# Substitutions in a minibinder against an LpdD-like protein

The target is an LpdD-like chaperone-like domain-containing protein from Clostridia.

Target sequence: MYATFHVSVGEDSLHLKSSIVRTQDGINIYVGGGGKTHIGTTVISQPRPSLTGDGSRSCTTSVFNILGHKDDEIAVPIAEEICKHFNEVTVVTAGIHIEKATVIDIEKLKGYGIQMISLIIAAIER

Starting binder sequence: DDDDFFDDFDSDDDDFFPYSRSYQPVYIRDEDPSRRTGLDKRLFFGYDFRKNRYVFKLQIYRNNELVRKGTRREALRYFRRIKRALQ

Here is the predicted structure of the unmutated complex.
């Protein structure tokens, strides 16, 4: 299997866009947004059984940030939820830049990041 | 048996993270603890160019804000837990 998907959420200057590559054993995701796309972080999640013993899935996540960037706040939830859902190693690279972002804008983007999870799952499972 | 990671790392945290220009920070976390407690344990590893050595530190976050710094003993215990969880 080698498939690509594209999803987006939000409008105008406050948005996220993603490109996804699904392989036979692993998922590679880019998330960008705002005025300039870039790479501020790369994240990899490895699935495992939860240590709580409740039968759920969990993961261990490694984060490599470019100094001065906080894109991991968006990237980590996406990587972990996709990784847990598909039980596959999942990589997310992200670069989101919003000029003069307010606290409200940042909270909206985090909300869009959560919505992105559902959109990615729906795109892959179609 | 003494833990080599504990002895190899400096406890001085002013030069390390997150915005030292001397190195790019890498950290590891487990999803389980944050799900249960709301506390996000981040195990950082990086090279400190001023001290010419690797540093290894545990920092504890809530809502992406630093709450406290872990001890060397806590950092090593957490690293061992991650290793065990990954087989």
């Amino acid at each position: 299997m080698y498939a690509t998907f594209h999803v987006s959420v939000g409008e105008d200057s406050l948005h996220l866009k993603s490109s996804i590559v699904r392989t036979q054993d692993g998922i590679n995701i880019y998330v960008g947004g705002g005025g300039k796309t870039h790479i501020g972080t790369t994240v990899i999640s490895q699935p495992r059984p939860s240590l709580t013993g409740d039968g759920s899935r969990s993961c261990t996540t490694s984060v490599f940030n470019i100094l001065g960037h906080k894109d991991d706040e968006i990237a980590v939830p996406i990587a972990e939820e996709i990784c847990k859902h598909f039980n596959e190693v999942t990589v997310v690279t992200a670069g989101i830049h919003i000029e003069k972002a307010t606290v409200i804008d940042i909270e909206k983007l985090k909300g869009y990041g959560i919505q992105m999870i559902s959109l990615i799952i729906a795109a892959i499972e179609r | 048996d003494d833990d080599d990671f504990f002895d190899d790392f400096d406890s001085d945290d002013d030069d390390f993270f997150p915005y030292s220009r001397s190195y790019q920070p890498v950290y590891i976390r487990d999803e389980d603890p944050s799900r249960r407690t709301g506390l996000d344990k981040r195990l950082f590893f990086g090279y400190d160019f001023r001290k010419n050595r690797y540093v290894f530190k545990l920092q504890i976050y809530r809502n992406n804000e630093l709450v406290r710094k872990g001890t060397r003993r806590e950092a090593l215990r957490y690293f061992r837990r991650i290793k065990r969880a990954l087989q």

All structures and outcomes here are computed predictions, and none has been confirmed by experiment.

## The pairing strand and its neighbours

Are the binder substitutions Y19D and R29L predicted to favour binding or disfavour it?

Result: They strongly disfavour it, and the binder cannot be placed confidently. Its Arg29 originally pairs backbones with target Thr61, rests against Val76 and forms a salt bridge with Glu80. Leucine cannot make that bridge, a plausible cause, although binder Tyr19, without steady target contact, also changes.

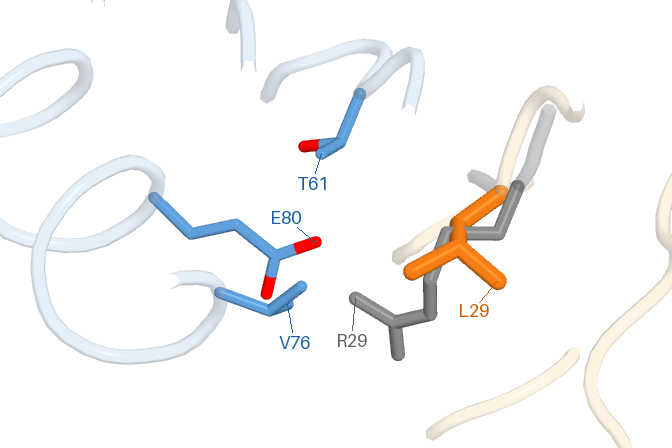
R29L beside target Thr61, Val76 and Glu80, with the old side chain gray, the new one orange and target residues blue. Each close-up shows one of several predicted models, with close polar atoms joined by dashes; the text goes by what most predictions agree on, which may be fewer bonds.

Verdict on P18F and D32S in the starting design?

Result: Predicted to be detrimental, with an uncertain binding position. Binder Asp32 forms a salt bridge with target Arg48, touches Ser50 and hydrogen-bonds to Ser58 and the Leu51 backbone. Short, neutral serine probably cannot sustain this network. Binder Pro18 has no consistent contact to lose.

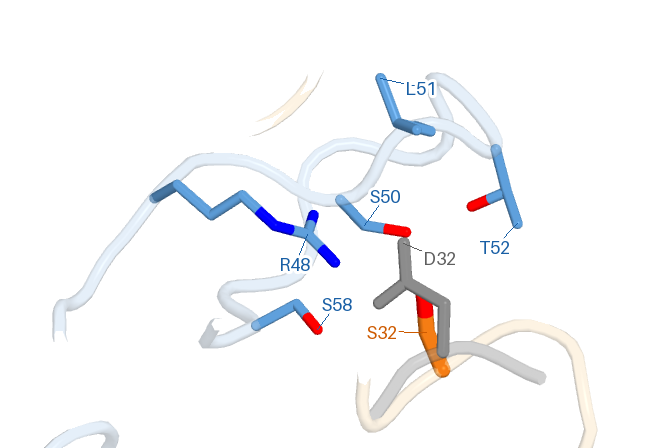
D32S beside target Arg48, Ser50, Leu51, Thr52 and Ser58.

Will the target be bound less tightly after P25V and N64G?

Result: No, more tightly in the prediction, and this design becomes the current lead. Binder Val25 keeps proline's backbone hydrogen bond to target Asn65, and valine may suit the strand better. Binder Gly64 only grazes target Glu73, where asparagine packed, while binder Asp32 gains packing against target Ser58. Either substitution could be responsible.

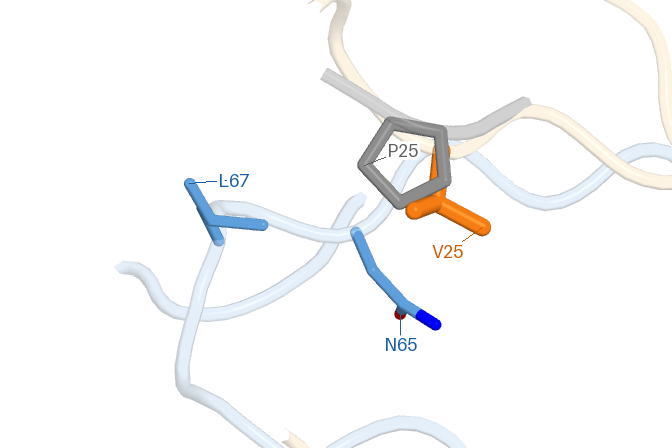
P25V beside target Asn65 and Leu67.

## The interface rim and the scaffold behind it

Do D2A, D3P and R84N make the current lead a better or a worse binder?

Result: A worse binder, as modelled. Binder Arg84 brushes target Leu51, whereas asparagine makes no lasting contact. Binder positions 2 and 3 stay off the target, though proline might disturb their helix.

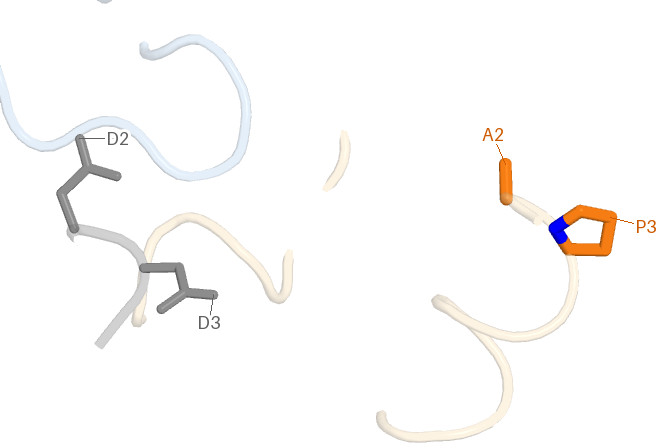
D2A and D3P, with the old binder laid onto the new pose and no target residue close enough to draw.

Are F45L and E65R expected to favour binding or disfavour it?

Result: They disfavour it. Neither position steadily touches the target before or after. Binder Ile28 loses its packing against target Ser62, suggesting an indirect effect.

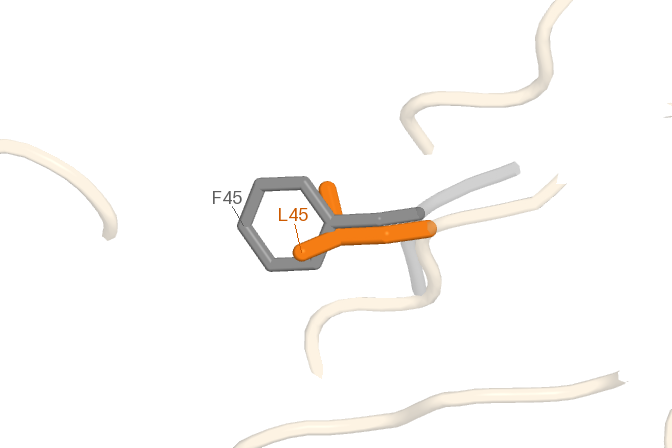
F45L, with no target residue close enough to draw.

Verdict on N63D and I82L?

Result: Strongly detrimental in the prediction. Binder position 63 stays off the target, and Leu82, like isoleucine, just grazes target Thr60. Binder Asp30 loses its hydrogen bond to that threonine, so leucine's different branching may disturb the local fit.

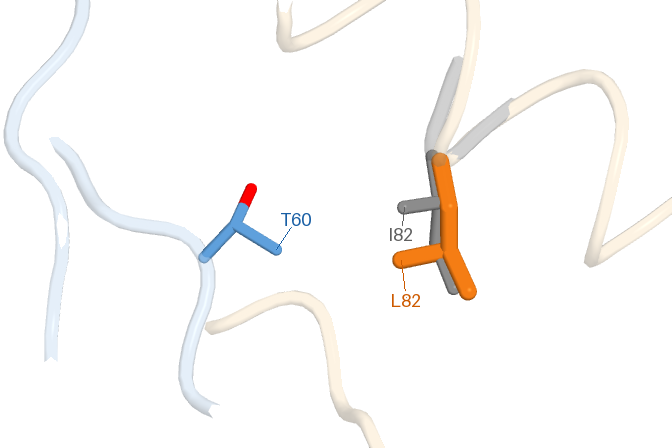
I82L beside target Thr60.

Will the target be bound less tightly after R42A and G64Y?

Result: Yes, far less tightly by prediction, and no reliable arrangement emerges. In the current lead, binder Arg42 and Gly64 only skim target Asp72 and Glu73, respectively. Removing a positive charge near these acids could hurt, as could replacing a flexible loop glycine.

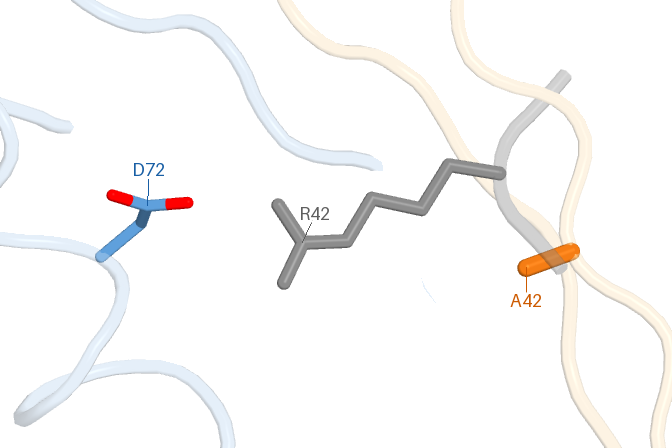
R42A beside target Asp72.

Do F6R and F16I make a better or a worse binder?

Result: A worse one, as computed. Neither position holds a target contact in either design. Binder Asp32 stops packing against target Ser58, but the contacts do not reveal why.

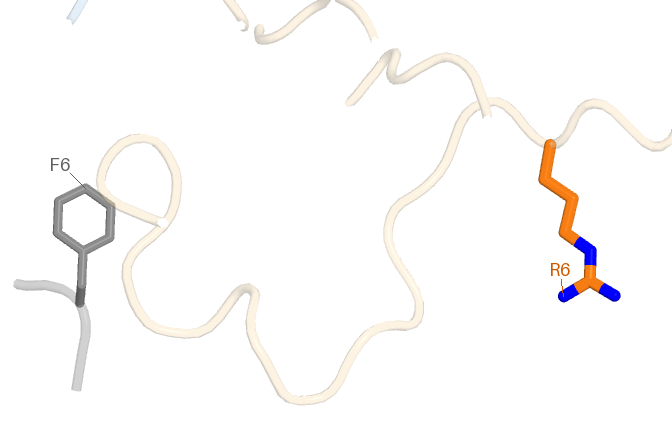
F6R, with the old binder laid onto the new pose and no target residue within drawing range.

## The acidic stretch and the second helix

Are D30P and R35M predicted to favour binding or disfavour it?

Result: They strongly disfavour it, leaving the binder's placement doubtful. Binder Asp30 forms a salt bridge with target Arg48 and a hydrogen bond with Thr60, while binder Arg35 hydrogen-bonds to target Ser56 and the Arg57 backbone. Neither replacement offers that polar chemistry, and proline may distort the strand.

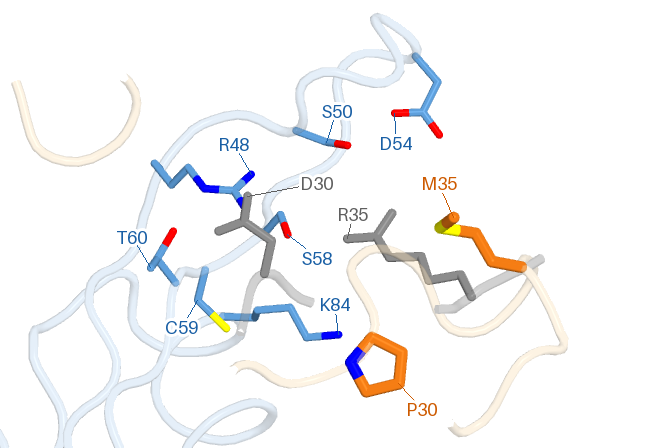
R35M and D30P laid onto the earlier pose, beside target Arg48, Ser58, Thr60 and Lys84.

Verdict on R29Y, D30G and R84P?

Result: Predicted to be highly detrimental, with no dependable binding position. The binder gives up the charges that pair with target Glu80 and Arg48, a likely cost. Proline at binder position 84, where arginine brushes target Leu51, could also disrupt the last helix.

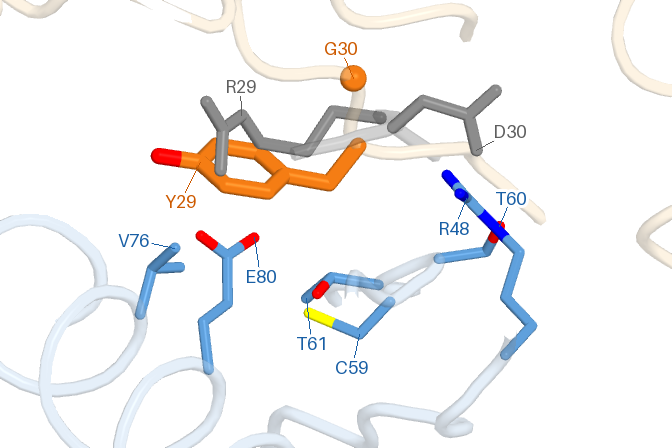
R29Y and D30G laid onto the earlier pose, beside target Arg48, Thr60, Thr61, Val76 and Glu80.

Will the target be bound less tightly after E31K and G64K?

Result: Yes, much weaker binding is expected, and the complex is uncertain. Binder Glu31 hydrogen-bonds to target Ser58 and the Cys59 backbone and forms a salt bridge with Lys84. Despite the target's nearby Glu80 and Glu81, lysine may be repelled by Lys84. Losing binder Gly64, beside target Glu73, could also contribute.

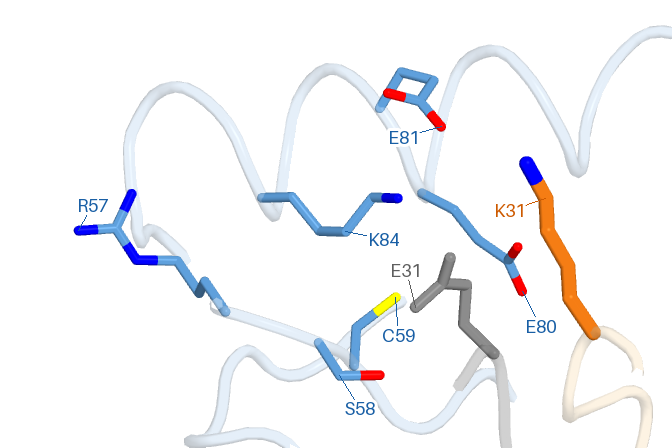
E31K laid onto the earlier pose, beside target Ser58, Cys59, Glu80, Glu81 and Lys84.

Do P33T and F44Y make a better or a worse binder?

Result: A better binder by prediction, and both are carried into the current lead. Neither position steadily contacts the target before or after, so the benefit seems indirect. Binder Tyr19 now lies against target Gly68 and His69, and binder Arg29 against target Val76, although packing on target Ser62 and hydrogen bonds to Thr60 and Ser56 disappear.

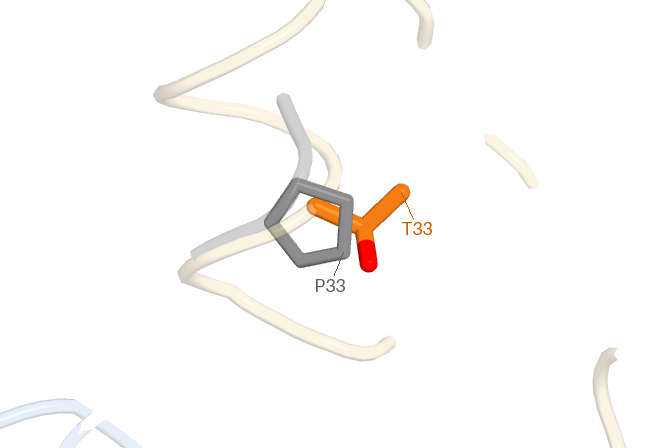
P33T, with no target residue near enough to show.

## The strand's side chains and their supports

Are Q24W, Y27T and I28Y expected to favour binding or disfavour it?

Result: They strongly disfavour it, and the binder shifts. Its Trp24 lacks glutamine's packing against target Phe64. Binder Thr27 keeps the backbone bond to target Val63 but loses tyrosine's packing there and its hydrogen bond to target Asp72. Binder Tyr28 meets target Thr60 more fully than isoleucine, apparently without compensating.

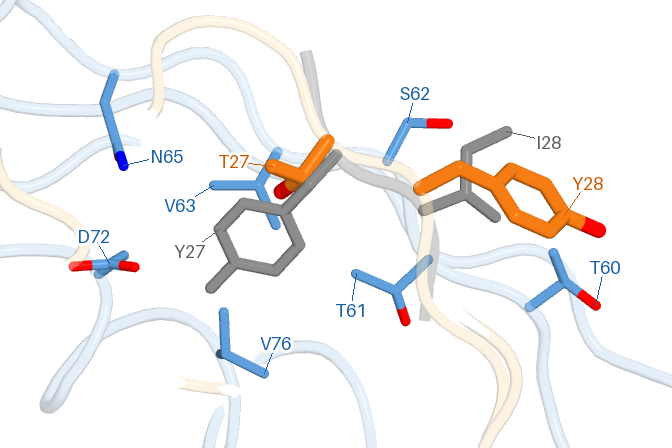
Y27T and I28Y beside target Thr60, Ser62, Val63 and Asp72.

Verdict on F56L and I82L?

Result: Strongly detrimental, as modelled. Binder position 56 remains off the target, and position 82 loses its faint touch on target Thr60. Binder Tyr19 leaves target Gly68, His69 and Lys70, perhaps because packing within the binder changes.

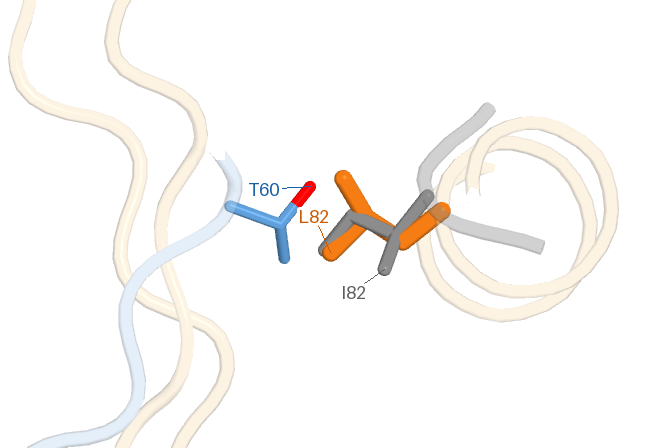
I82L beside target Thr60.

Will the target be bound less tightly after S34T, F45L and D48N?

Result: No, tighter binding is predicted, and this design becomes the current lead. These positions have no steady target contact, old or new. Yet binder Tyr19 gains a hydrogen bond to target Asn65 while leaving Lys70, and binder Asp30 and Arg35 recover theirs to target Thr60 and Ser56. F45L fares worse alongside E65R, so its outcome seems to depend on the accompanying changes.

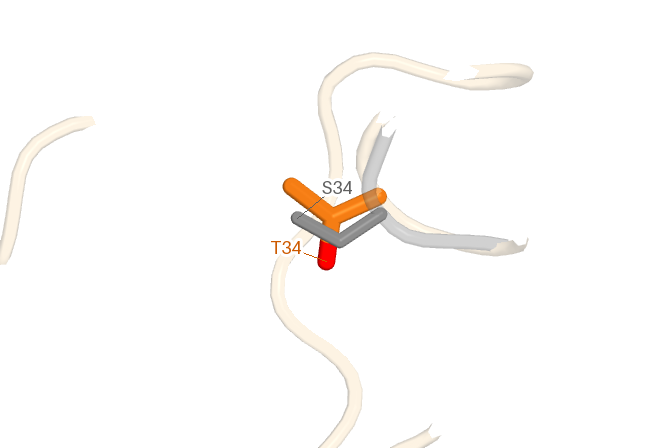
S34T, with no target residue near enough to show.

Do I28S and E31D make a better or a worse binder?

Result: A far worse binder in the prediction. Binder Ser28 gains a hydrogen bond to target Ser62, which isoleucine only grazes, and binder Asp31 keeps the salt bridge to target Lys84. However, the shorter acid sits near the like charge of target Glu80, and binder Asp30 loses its bond to target Thr60. These changes may outweigh the gain.

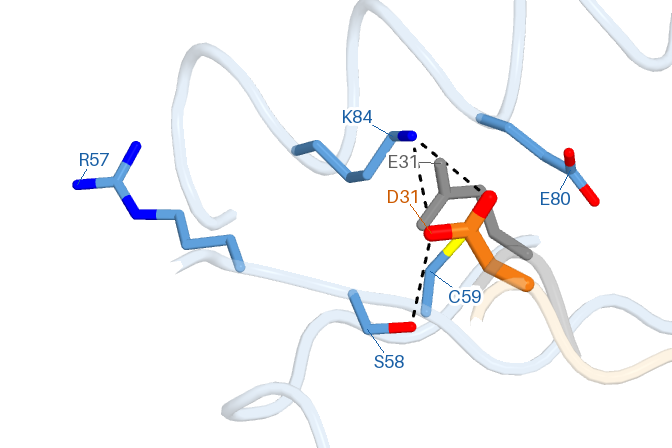
E31D beside target Arg57, Ser58, Cys59, Glu80 and Lys84.

Are F56L, E65R and I82L predicted to favour binding or disfavour it?

Result: They strongly disfavour it. Binder position 56 stays off the target, position 82 still skims target Thr60, and binder Arg65 lacks glutamate's light contact with target Lys70. Hydrogen bonds from binder Tyr19 and Asp30 to target Asn65 and Thr60 vanish. Every design containing I82L fares far worse, which implicates it without isolating it.

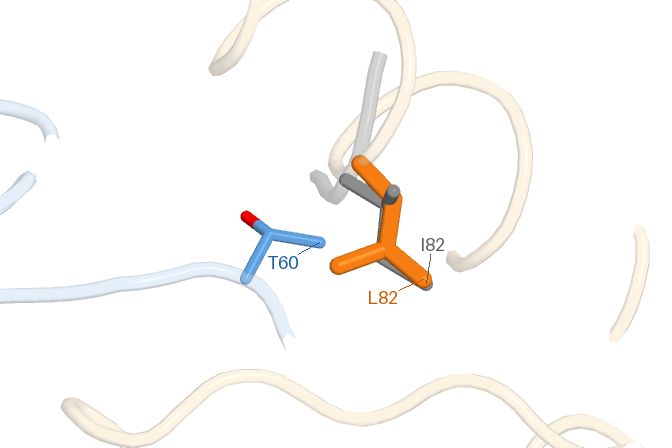
I82L beside target Thr60.

Verdict on Y27W and R42N?

Result: Detrimental, as computed. Binder Trp27 keeps the backbone pairing and lies against target Val63, Asp72 and Val76, but loses tyrosine's hydrogen bond to Asp72. Binder Asn42 loses arginine's salt bridge to the same acid. Broader packing seems a poor substitute for these polar partners.

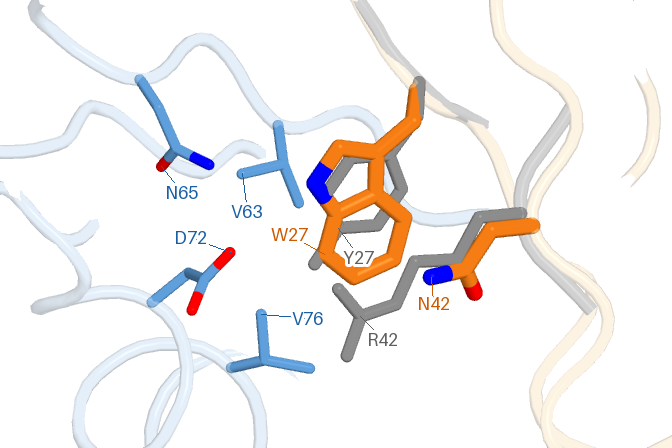
Y27W and R42N beside target Val63, Asn65, Asp72 and Val76.

## The whole interface

The best design carries P25V, P33T, S34T, F44Y, F45L, D48N and N64G. It is predicted to bind far better than the start, with a confidently modelled interface.

Final binder sequence: DDDDFFDDFDSDDDDFFPYSRSYQVVYIRDEDTTRRTGLDKRLYLGYNFRKNRYVFKLQIYRNGELVRKGTRREALRYFRRIKRALQ

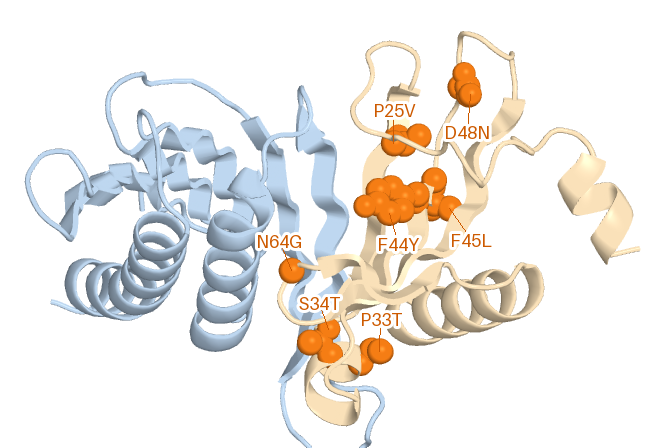
The final complex, with the target pale blue, the binder pale orange and side chains that differ from the start as orange spheres.

What does this target want from a binder?

The predictions favour a strand whose Tyr27 and Arg29 pair backbones with target Val63 and Thr61, while binder Gln24 and Val26 cover target Phe64. Complementary charges surround it: binder Arg29 and Arg42 meet target Glu80 and Asp72, binder Asp30 and Asp32 meet target Arg48, and binder Glu31 reaches target Lys84. They also favour side chains that hydrogen-bond, with binder Tyr19, Tyr27 and Arg35 engaging target Asn65, Asp72 and Ser56. The binder's last helix adds packing against target Leu51 and Thr60.

Although substitutions are never tested singly, the predictions argue against removing or reversing those charges, shortening binder Glu31, or replacing its Tyr27, Gly64 or Ile82. The predicted gains come from keeping the main contacting side chains and adjusting the residues around them.